# Design review: a minibinder for the Yersinia RTX toxin-activating lysine-acyltransferase

Target sequence: MIQGDNKVLLLESSEIQEIMGGVMLLTQRSPLHRAYLVSEWYQQIYPAITLNQFRYYTDEHGNPLAFCNWAFLSKKNMNEILSGERDIRKEDWQSGSNMFFPEMIAPYGHAKMMATDLRRNILSSRKGERVCAIRGQPNKQNSLAKPRVQWFKI

Starting binder: MDEVTLTSDDYGFDLLVPADEVNEVLNPDDPDDIFFDSGADYSKAEDEDGDPLELFYDEDTDEWRVAPAN

A model of the two together, with the target as the first chain:
Amino acid sequence: MIQGDNKVLLLESSEIQEIMGGVMLLTQRSPLHRAYLVSEWYQQIYPAITLNQFRYYTDEHGNPLAFCNWAFLSKKNMNEILSGERDIRKEDWQSGSNMFFPEMIAPYGHAKMMATDLRRNILSSRKGERVCAIRGQPNKQNSLAKPRVQWFKI
Amino acid sequence: MDEVTLTSDDYGFDLLVPADEVNEVLNPDDPDDIFFDSGADYSKAEDEDGDPLELFYDEDTDEWRVAPAN
Repeated sequence: MIQGDNKVLLLESSEIQEIMGGVMLLTQRSPLHRAYLVSEWYQQIYPAITLNQFRYYTDEHGNPLAFCNWAFLSKKNMNEILSGERDIRKEDWQSGSNMFFPEMIAPYGHAKMMATDLRRNILSSRKGERVCAIRGQPNKQNSLAKPRVQWFKI
Repeated sequence: MDEVTLTSDDYGFDLLVPADEVNEVLNPDDPDDIFFDSGADYSKAEDEDGDPLELFYDEDTDEWRVAPAN
């Protein structure tokens, strides 16, 4: 991660490309993510990387282990997304104060490590808040199925 | 449809779960579910008022359940 005197630093193009490639490899381990259209995959992953609203984990050799991203949503946007009315859009990621994790991907058993990192380094100022994440796979044969959502208290 | 809070010594986050979804949350079908390995990691439950609930595995129905604590 790159940080400086400014509160947000832009990643270099090569860094973004490395992260995008690694996340693509992680998503191949997930039947849910393998079913995404390329455009859906892009909209769920890329905006967070450009906003530095993500965590990407590798082993010592650079192999991808886990990824998560988050958005800060208005109540209206959150309600529309969590109800299954629509997916998250580019303009939603910084629309309010309600924290939502669209993607949490840890196919190799690193979920507890990721949760610890998030608790210590990202969520420490949000103690007592309710946040949510997408969990598991919806029923793909039912077009009215809404995403499974897990709520947490920090 | 009361909400319950599930806690674990292993995770640093509490789960907020509708009481009728406790088994779905603690007994997931998907091995790639990233928030916990099994329901056995969660041994404590509270109602919305913070009062303790008994969290137990019902072997007759093969389901996790909550009930008022004595």

All structures and binding outcomes here were predicted by computation, not measured in an assay.

## 1. p.Glu24Met

Binder Glu24, in the first helix, formed a salt bridge with target Arg148. The p.Glu24Met variant's predicted grip was no tighter or looser than before, so the starting design remained the current lead. Methionine lay against Arg148 and hydrogen-bonded to it through the backbone, perhaps offsetting the lost charge pair.

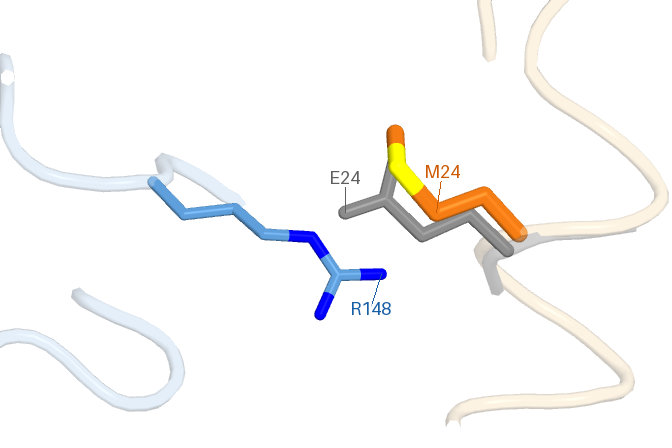
p.Glu24Met beside target Arg148, with the old side chain gray, the new one orange and target residues blue. Dashes in these pictures mark polar contacts in a single prediction; the text goes by what most predictions agree on, which may be fewer bonds.

## 2. p.Asp41Glu

Binder loop residue Asp41 only grazed target Lys112. The computed affinity with p.Asp41Glu roughly equalled that of the current lead. The longer side chain formed a salt bridge with Lys112, but such pairs compete with water and may add little.

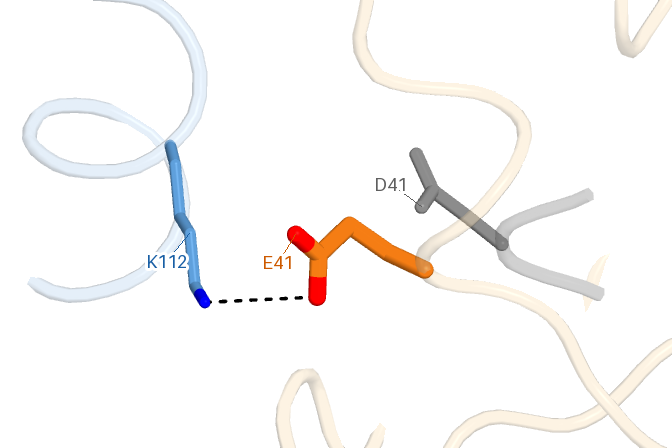
p.Asp41Glu beside target Lys112.

## 3. p.Glu3Met

Glu3, on the binder's first strand, paired with target Arg130. Carrying p.Glu3Met, the binder matched the current lead in predicted binding. Methionine found no lasting partner, suggesting that this salt bridge was dispensable.

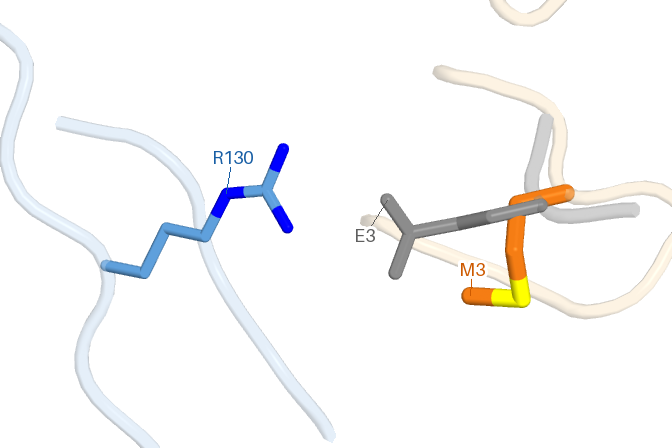
p.Glu3Met beside target Arg130.

## 4. p.Asp30Ser + p.Asp41Glu

In the binder's loops, Asp30 brushed target Gly136 and Gln137, and Asp41 brushed target Lys112. This variant's modelled grip was essentially unchanged. Ser30 made no stable contact, while Glu41 again bridged to Lys112 without apparent benefit.

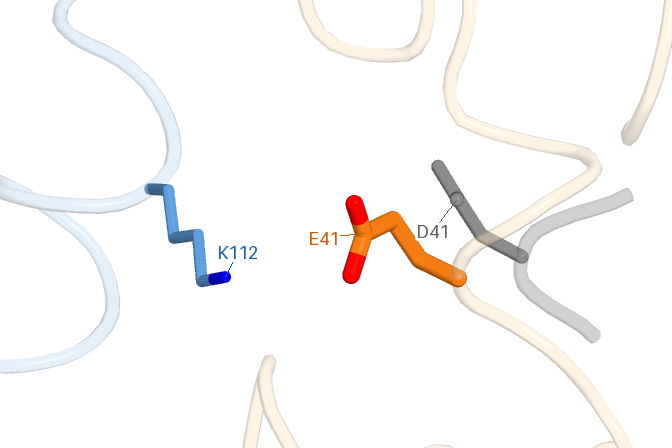
p.Asp41Glu beside target Lys112.

## 5. p.Leu15Ala + p.Ile34Val

Leu15, on the binder's second strand, rested against target Gln150 and Phe152, and loop residue Ile34 skimmed target Ala111. The predicted affinity conferred by these mutations was level with the current lead's. Ala15 still reached Phe152, Val34 met target Ala106, and binder Leu16 gained a backbone hydrogen bond to target Gln150. Leucine's bulk seemed unnecessary at position 15.

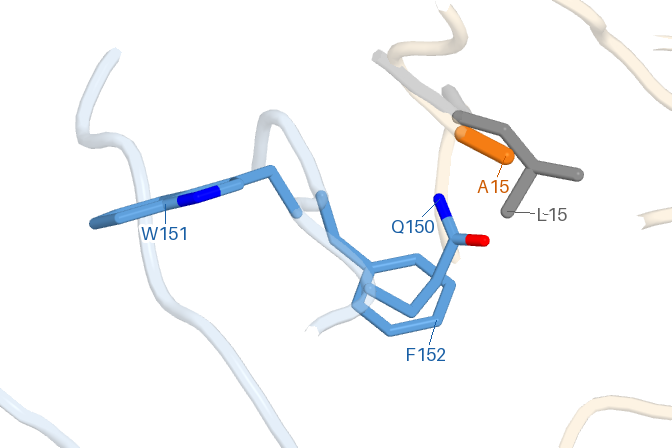
p.Leu15Ala with target Gln150, Trp151 and Phe152.

## 6. p.Glu3Leu + p.Asp33Asn

Binder Glu3 and loop residue Asp33 formed salt bridges with target Arg130 and Arg135, respectively. With both mutations, the binder underperformed the current lead in predicted binding. Both bridges disappeared, as did binder Val25's backbone hydrogen bond to Arg135. Since losing Glu3 had been tolerated, the weakened hold on Arg135 was the likelier cause, though it was not isolated.

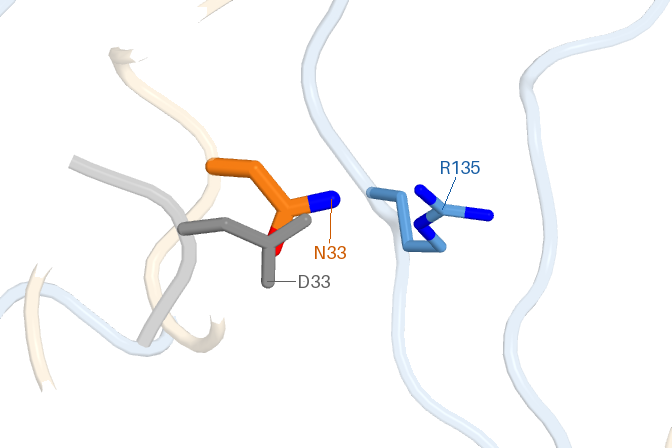
p.Asp33Asn beside target Arg135.

## 7. p.Leu16Tyr + p.Glu24Ser + p.Asp41Leu

Leu16, on the binder's second strand, nestled among target Arg130, Trp151, Phe152 and Lys153, pairing its backbone with Trp151. Binder Glu24 bridged to target Arg148, and binder Asp41 grazed target Lys112. The variant's predicted grip was far looser than the current lead's, and it could not be placed reliably on the target. Tyrosine may have crowded the strand pairing, but the other mutations could have contributed.

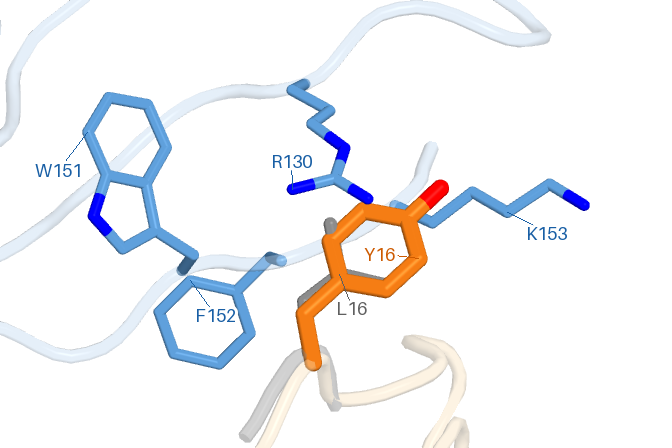
p.Leu16Tyr with target Arg130, Trp151, Phe152 and Lys153.

## 8. p.Tyr11Lys + p.Asp14His

Binder loop residue Tyr11 leaned on target Lys112, and second-strand Asp14 bonded backbone to backbone with target Lys153. The computed affinity with these mutations trailed far behind the current lead's. No trustworthy binding arrangement emerged. Adding a positive charge and removing a negative one near target lysines was plausibly unfavorable.

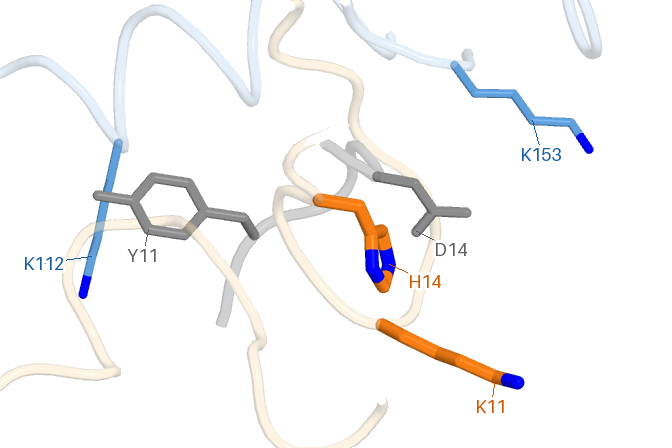
p.Tyr11Lys + p.Asp14His laid onto the earlier design's pose, with target Lys112 and Lys153.

## 9. p.Asp14Gln

Binder Asp14 held target Lys153 through its main chain. Carrying p.Asp14Gln, the binder matched the current lead in modelled binding. Glutamine preserved that hydrogen bond, probably because it did not depend on the acidic side chain.

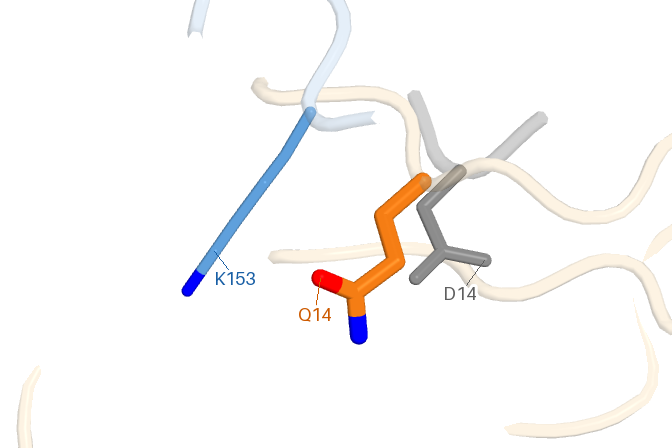
p.Asp14Gln beside target Lys153.

## 10. p.Asp33Glu + p.Ile34Val + p.Asp37Asn

Within one binder loop, Asp33 bridged to target Arg135, while Ile34 and Asp37 lightly touched target Ala111 and Lys112. This variant's predicted grip was tighter than before, and it became the current lead.

Glu33 paired with target Arg148, Val34 grazed target Met104, and Asn37 had no regular partner. Binder Phe36 settled against target Met104, Ala111 and Ala115, while binder Phe13 left target Ala115, Arg119 and Leu123. Better coverage of the nonpolar surface by Phe36 may have helped, but no single mutation could be credited.

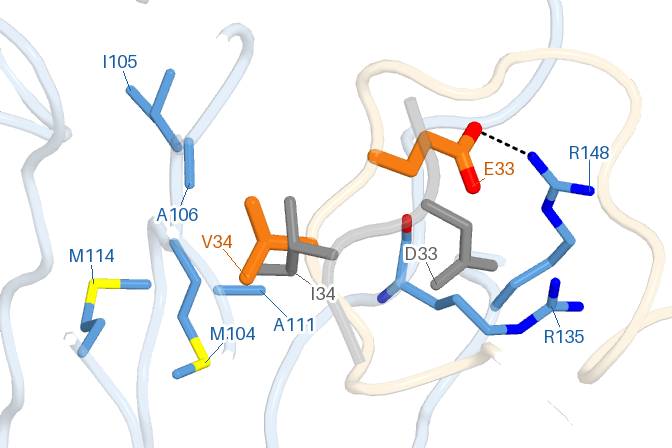
p.Asp33Glu + p.Ile34Val with target residues including Met104, Ala111, Arg135 and Arg148.

## 11. p.Phe13Ala + p.Asp32Asn + p.Phe35Val

In the binder's loops, Phe13 lay against target Phe152 and Ile154, Asp32 brushed target Pro31, and Phe35 had no consistent contact. The expected affinity with these mutations trailed that of the current lead. Ala13 kept only glancing contacts, although Asn32 hydrogen-bonded to target Pro107's backbone and Val35 met target Arg135. Lost hydrophobic bulk at position 13 may have outweighed those gains.

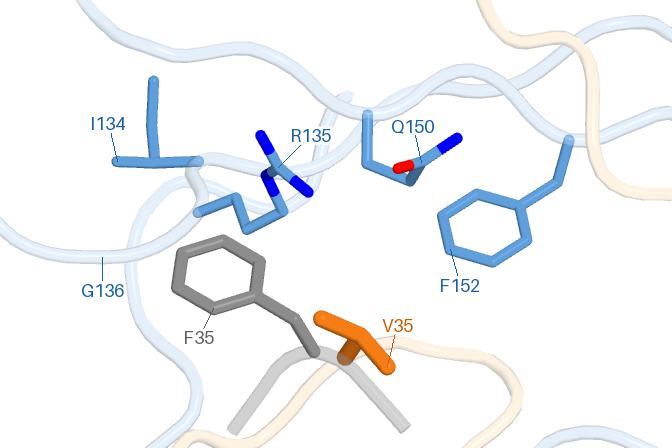
p.Phe35Val with target Ile134, Arg135, Gly136, Gln150 and Phe152.

## 12. p.Phe13Tyr + p.Asp14Gln + p.Glu33Tyr

Binder Phe13 touched target Phe152 and Ile154, Asp14 paired with target Lys153, and Glu33 bridged to target Arg148. So mutated, the binder underperformed the current lead in predicted binding. Tyr13 retained only Phe152, Gln14 kept the backbone bond, and Tyr33 exchanged its salt bridge for contact with target Arg135. Binder Phe36 left target Met104 and Ala111. Since p.Asp14Gln alone had been neutral, suspicion fell on the tyrosines.

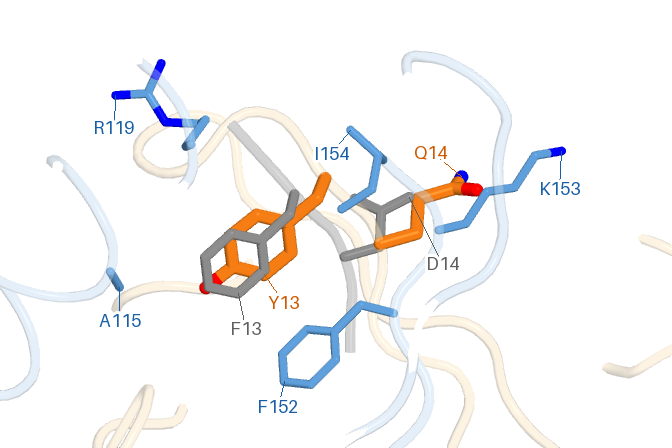
p.Phe13Tyr + p.Asp14Gln with target Ala115, Arg119, Phe152, Lys153 and Ile154.

## 13. p.Phe35Leu

Binder Phe35 had no persistent target contact in the current lead. The p.Phe35Leu variant's modelled grip was tighter than before, and it was carried forward. Leucine tucked against target Met104 and Ala106, suggesting that a smaller, branched side chain suited this nonpolar patch better than a rigid ring.

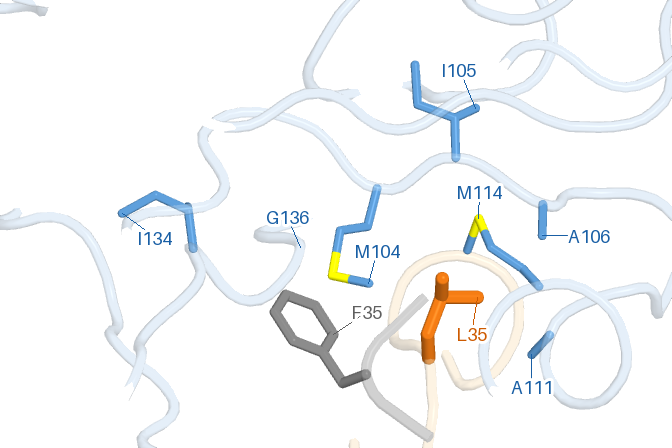
p.Phe35Leu with target residues including Met104, Ala106 and Met114.

## 14. p.Glu3Ile + p.Phe13Met + p.Arg65Lys

Binder Glu3 bridged to target Arg130, Phe13 now contacted target Ala115, Phe152 and Ile154, and fifth-strand Arg65 had no stable target partner. The predicted affinity conferred by these mutations fell far below the current lead's. The binder shifted, Ile3 lost the bridge, and Met13 kept only Phe152 and Ile154. Binder Tyr11 lost a backbone hydrogen bond to target Arg119, and binder Leu35 left target Ala106. The cause could not be assigned to one mutation.

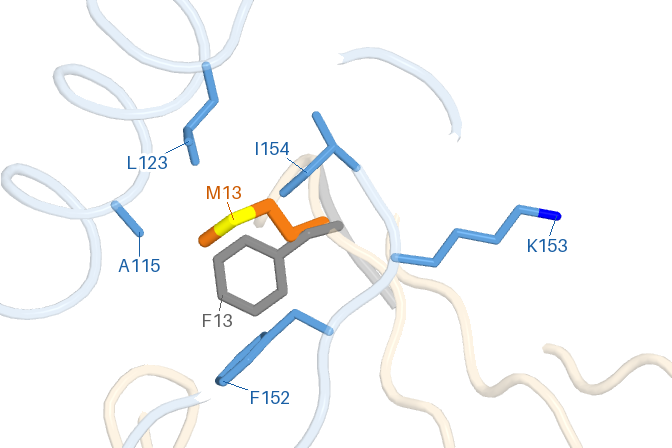
p.Phe13Met with target Ala115, Leu123, Phe152, Lys153 and Ile154.

## 15. p.Phe13Met + p.Leu15Ala

Binder Phe13 sat against target Ala115, Phe152 and Ile154, and Leu15 against target Gln150 and Phe152. Carrying both mutations, the binder outperformed the current lead in predicted binding and replaced it.

In a shifted pose, Met13 reached target Arg119 and Leu123 as well as Phe152 and Ile154, and Ala15 retained Phe152. Binder Tyr11 moved from target Lys112 onto Arg119, and binder Val17 met target Gln150. Neither mutation had improved an earlier variant, so they may have cooperated here, with alanine making room for flexible methionine to settle.

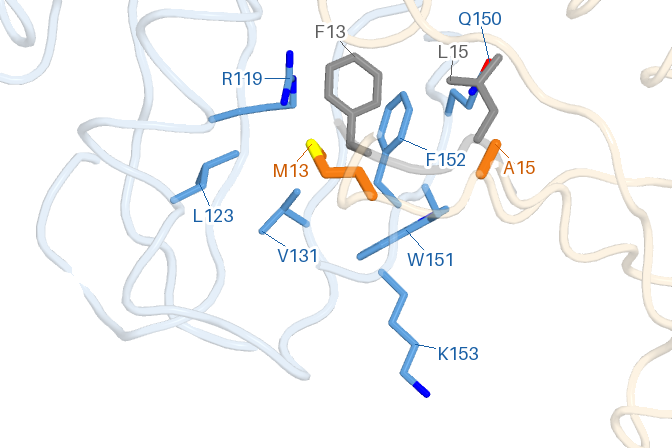
p.Phe13Met + p.Leu15Ala with target residues including Arg119, Leu123, Gln150 and Phe152.

## 16. p.Asp9Glu + p.Ser43Thr

Neither Asp9, in a binder loop, nor Ser43, on its third strand, consistently touched the target. This variant's computed grip was far looser than the current lead's. The new residues also lacked contacts, but binder Tyr11, Met13 and Val17 lost their packing against target Arg119, Leu123 and Gln150, respectively, while other contacts formed. Any effect was presumably indirect.

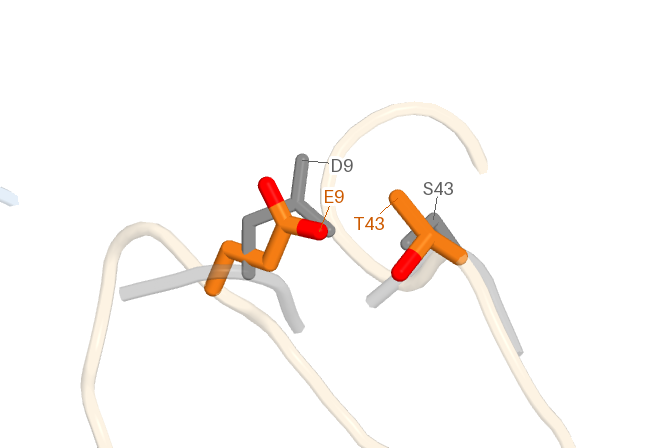
p.Asp9Glu + p.Ser43Thr, with the old binder laid onto the new pose and no target residue near enough to draw.

## 17. p.Glu3Ile + p.Asp9Glu + p.Asp47Ser

Binder Glu3 now only skimmed target Arg130, and loop residues Asp9 and Asp47 made no lasting target contact. The predicted affinity with these mutations about equalled that of the current lead, which was retained. None of the replacements engaged the target. Tolerance of Glu9 here pointed toward Thr43, or the combination, in the previous variant.

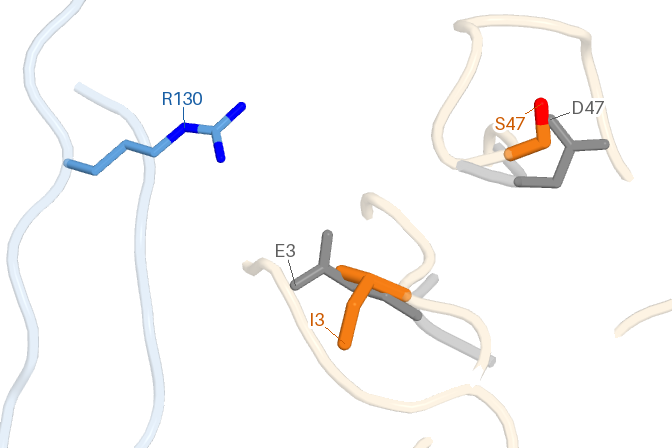
p.Glu3Ile + p.Asp47Ser with target Arg130.

## 18. p.Glu54Asp

Glu54, on the binder's fourth strand, had no regular target contact. Carrying p.Glu54Asp, the binder greatly underperformed the current lead in modelled binding. Asp54 likewise found no partner. Binder Ser38 lost its hydrogen bond to target Lys112's backbone, but variant 17 had tolerated the same loss, so the contacts did not explain this result.

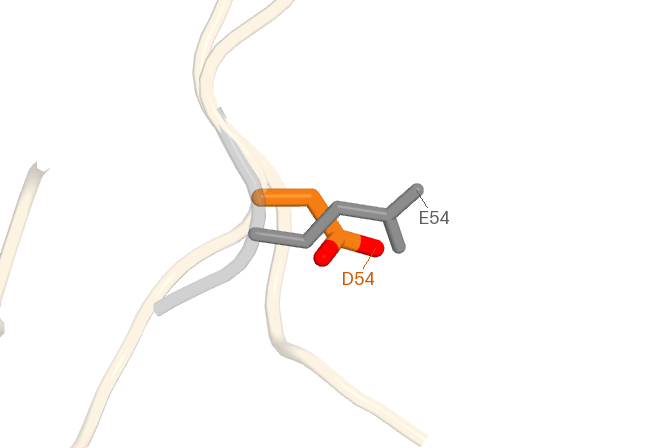
p.Glu54Asp, with no target residue near enough to draw.

## The final design and what the predictions favored

Variant 15 was the best overall, with far better predicted binding than the start and a confidently modelled interface. It carried p.Phe13Met + p.Leu15Ala + p.Asp33Glu + p.Ile34Val + p.Phe35Leu + p.Asp37Asn.

Final binder: MDEVTLTSDDYGMDALVPADEVNEVLNPDDPDEVLFNSGADYSKAEDEDGDPLELFYDEDTDEWRVAPAN

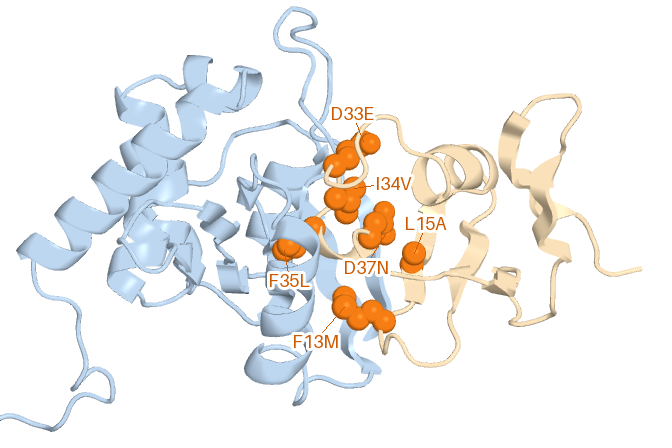
The final complex, with the target pale blue, the binder pale orange and side chains changed from the start as orange spheres.

The predictions favored a binder strand whose backbone at positions 14 and 16 paired with target Lys153 and Trp151. Position 14 accepted aspartate or glutamine, alanine sufficed at 15, and leucine fitted at 16.

They also favored nonpolar side chains between the target's helix and sheet. Binder Met13, alongside Ala15, reached target Leu123, Phe152 and Ile154, while binder Leu35 and Phe36 together covered target Phe101, Met104, Met114, Ala115 and Leu118. Nearby, acidic binder residues Glu21 and Glu24 engaged target Arg135, with Glu24 also reaching Arg148, although individual salt bridges often mattered little.

The predictions disfavored combinations containing alanine or tyrosine at binder position 13, tyrosine at 16, lysine at 11 with histidine at 14, or an uncharged residue at 33. Conservative mutations at binder strand positions 43, 54 and 65 also warranted caution despite their lack of target contact, though only p.Glu54Asp was tested alone.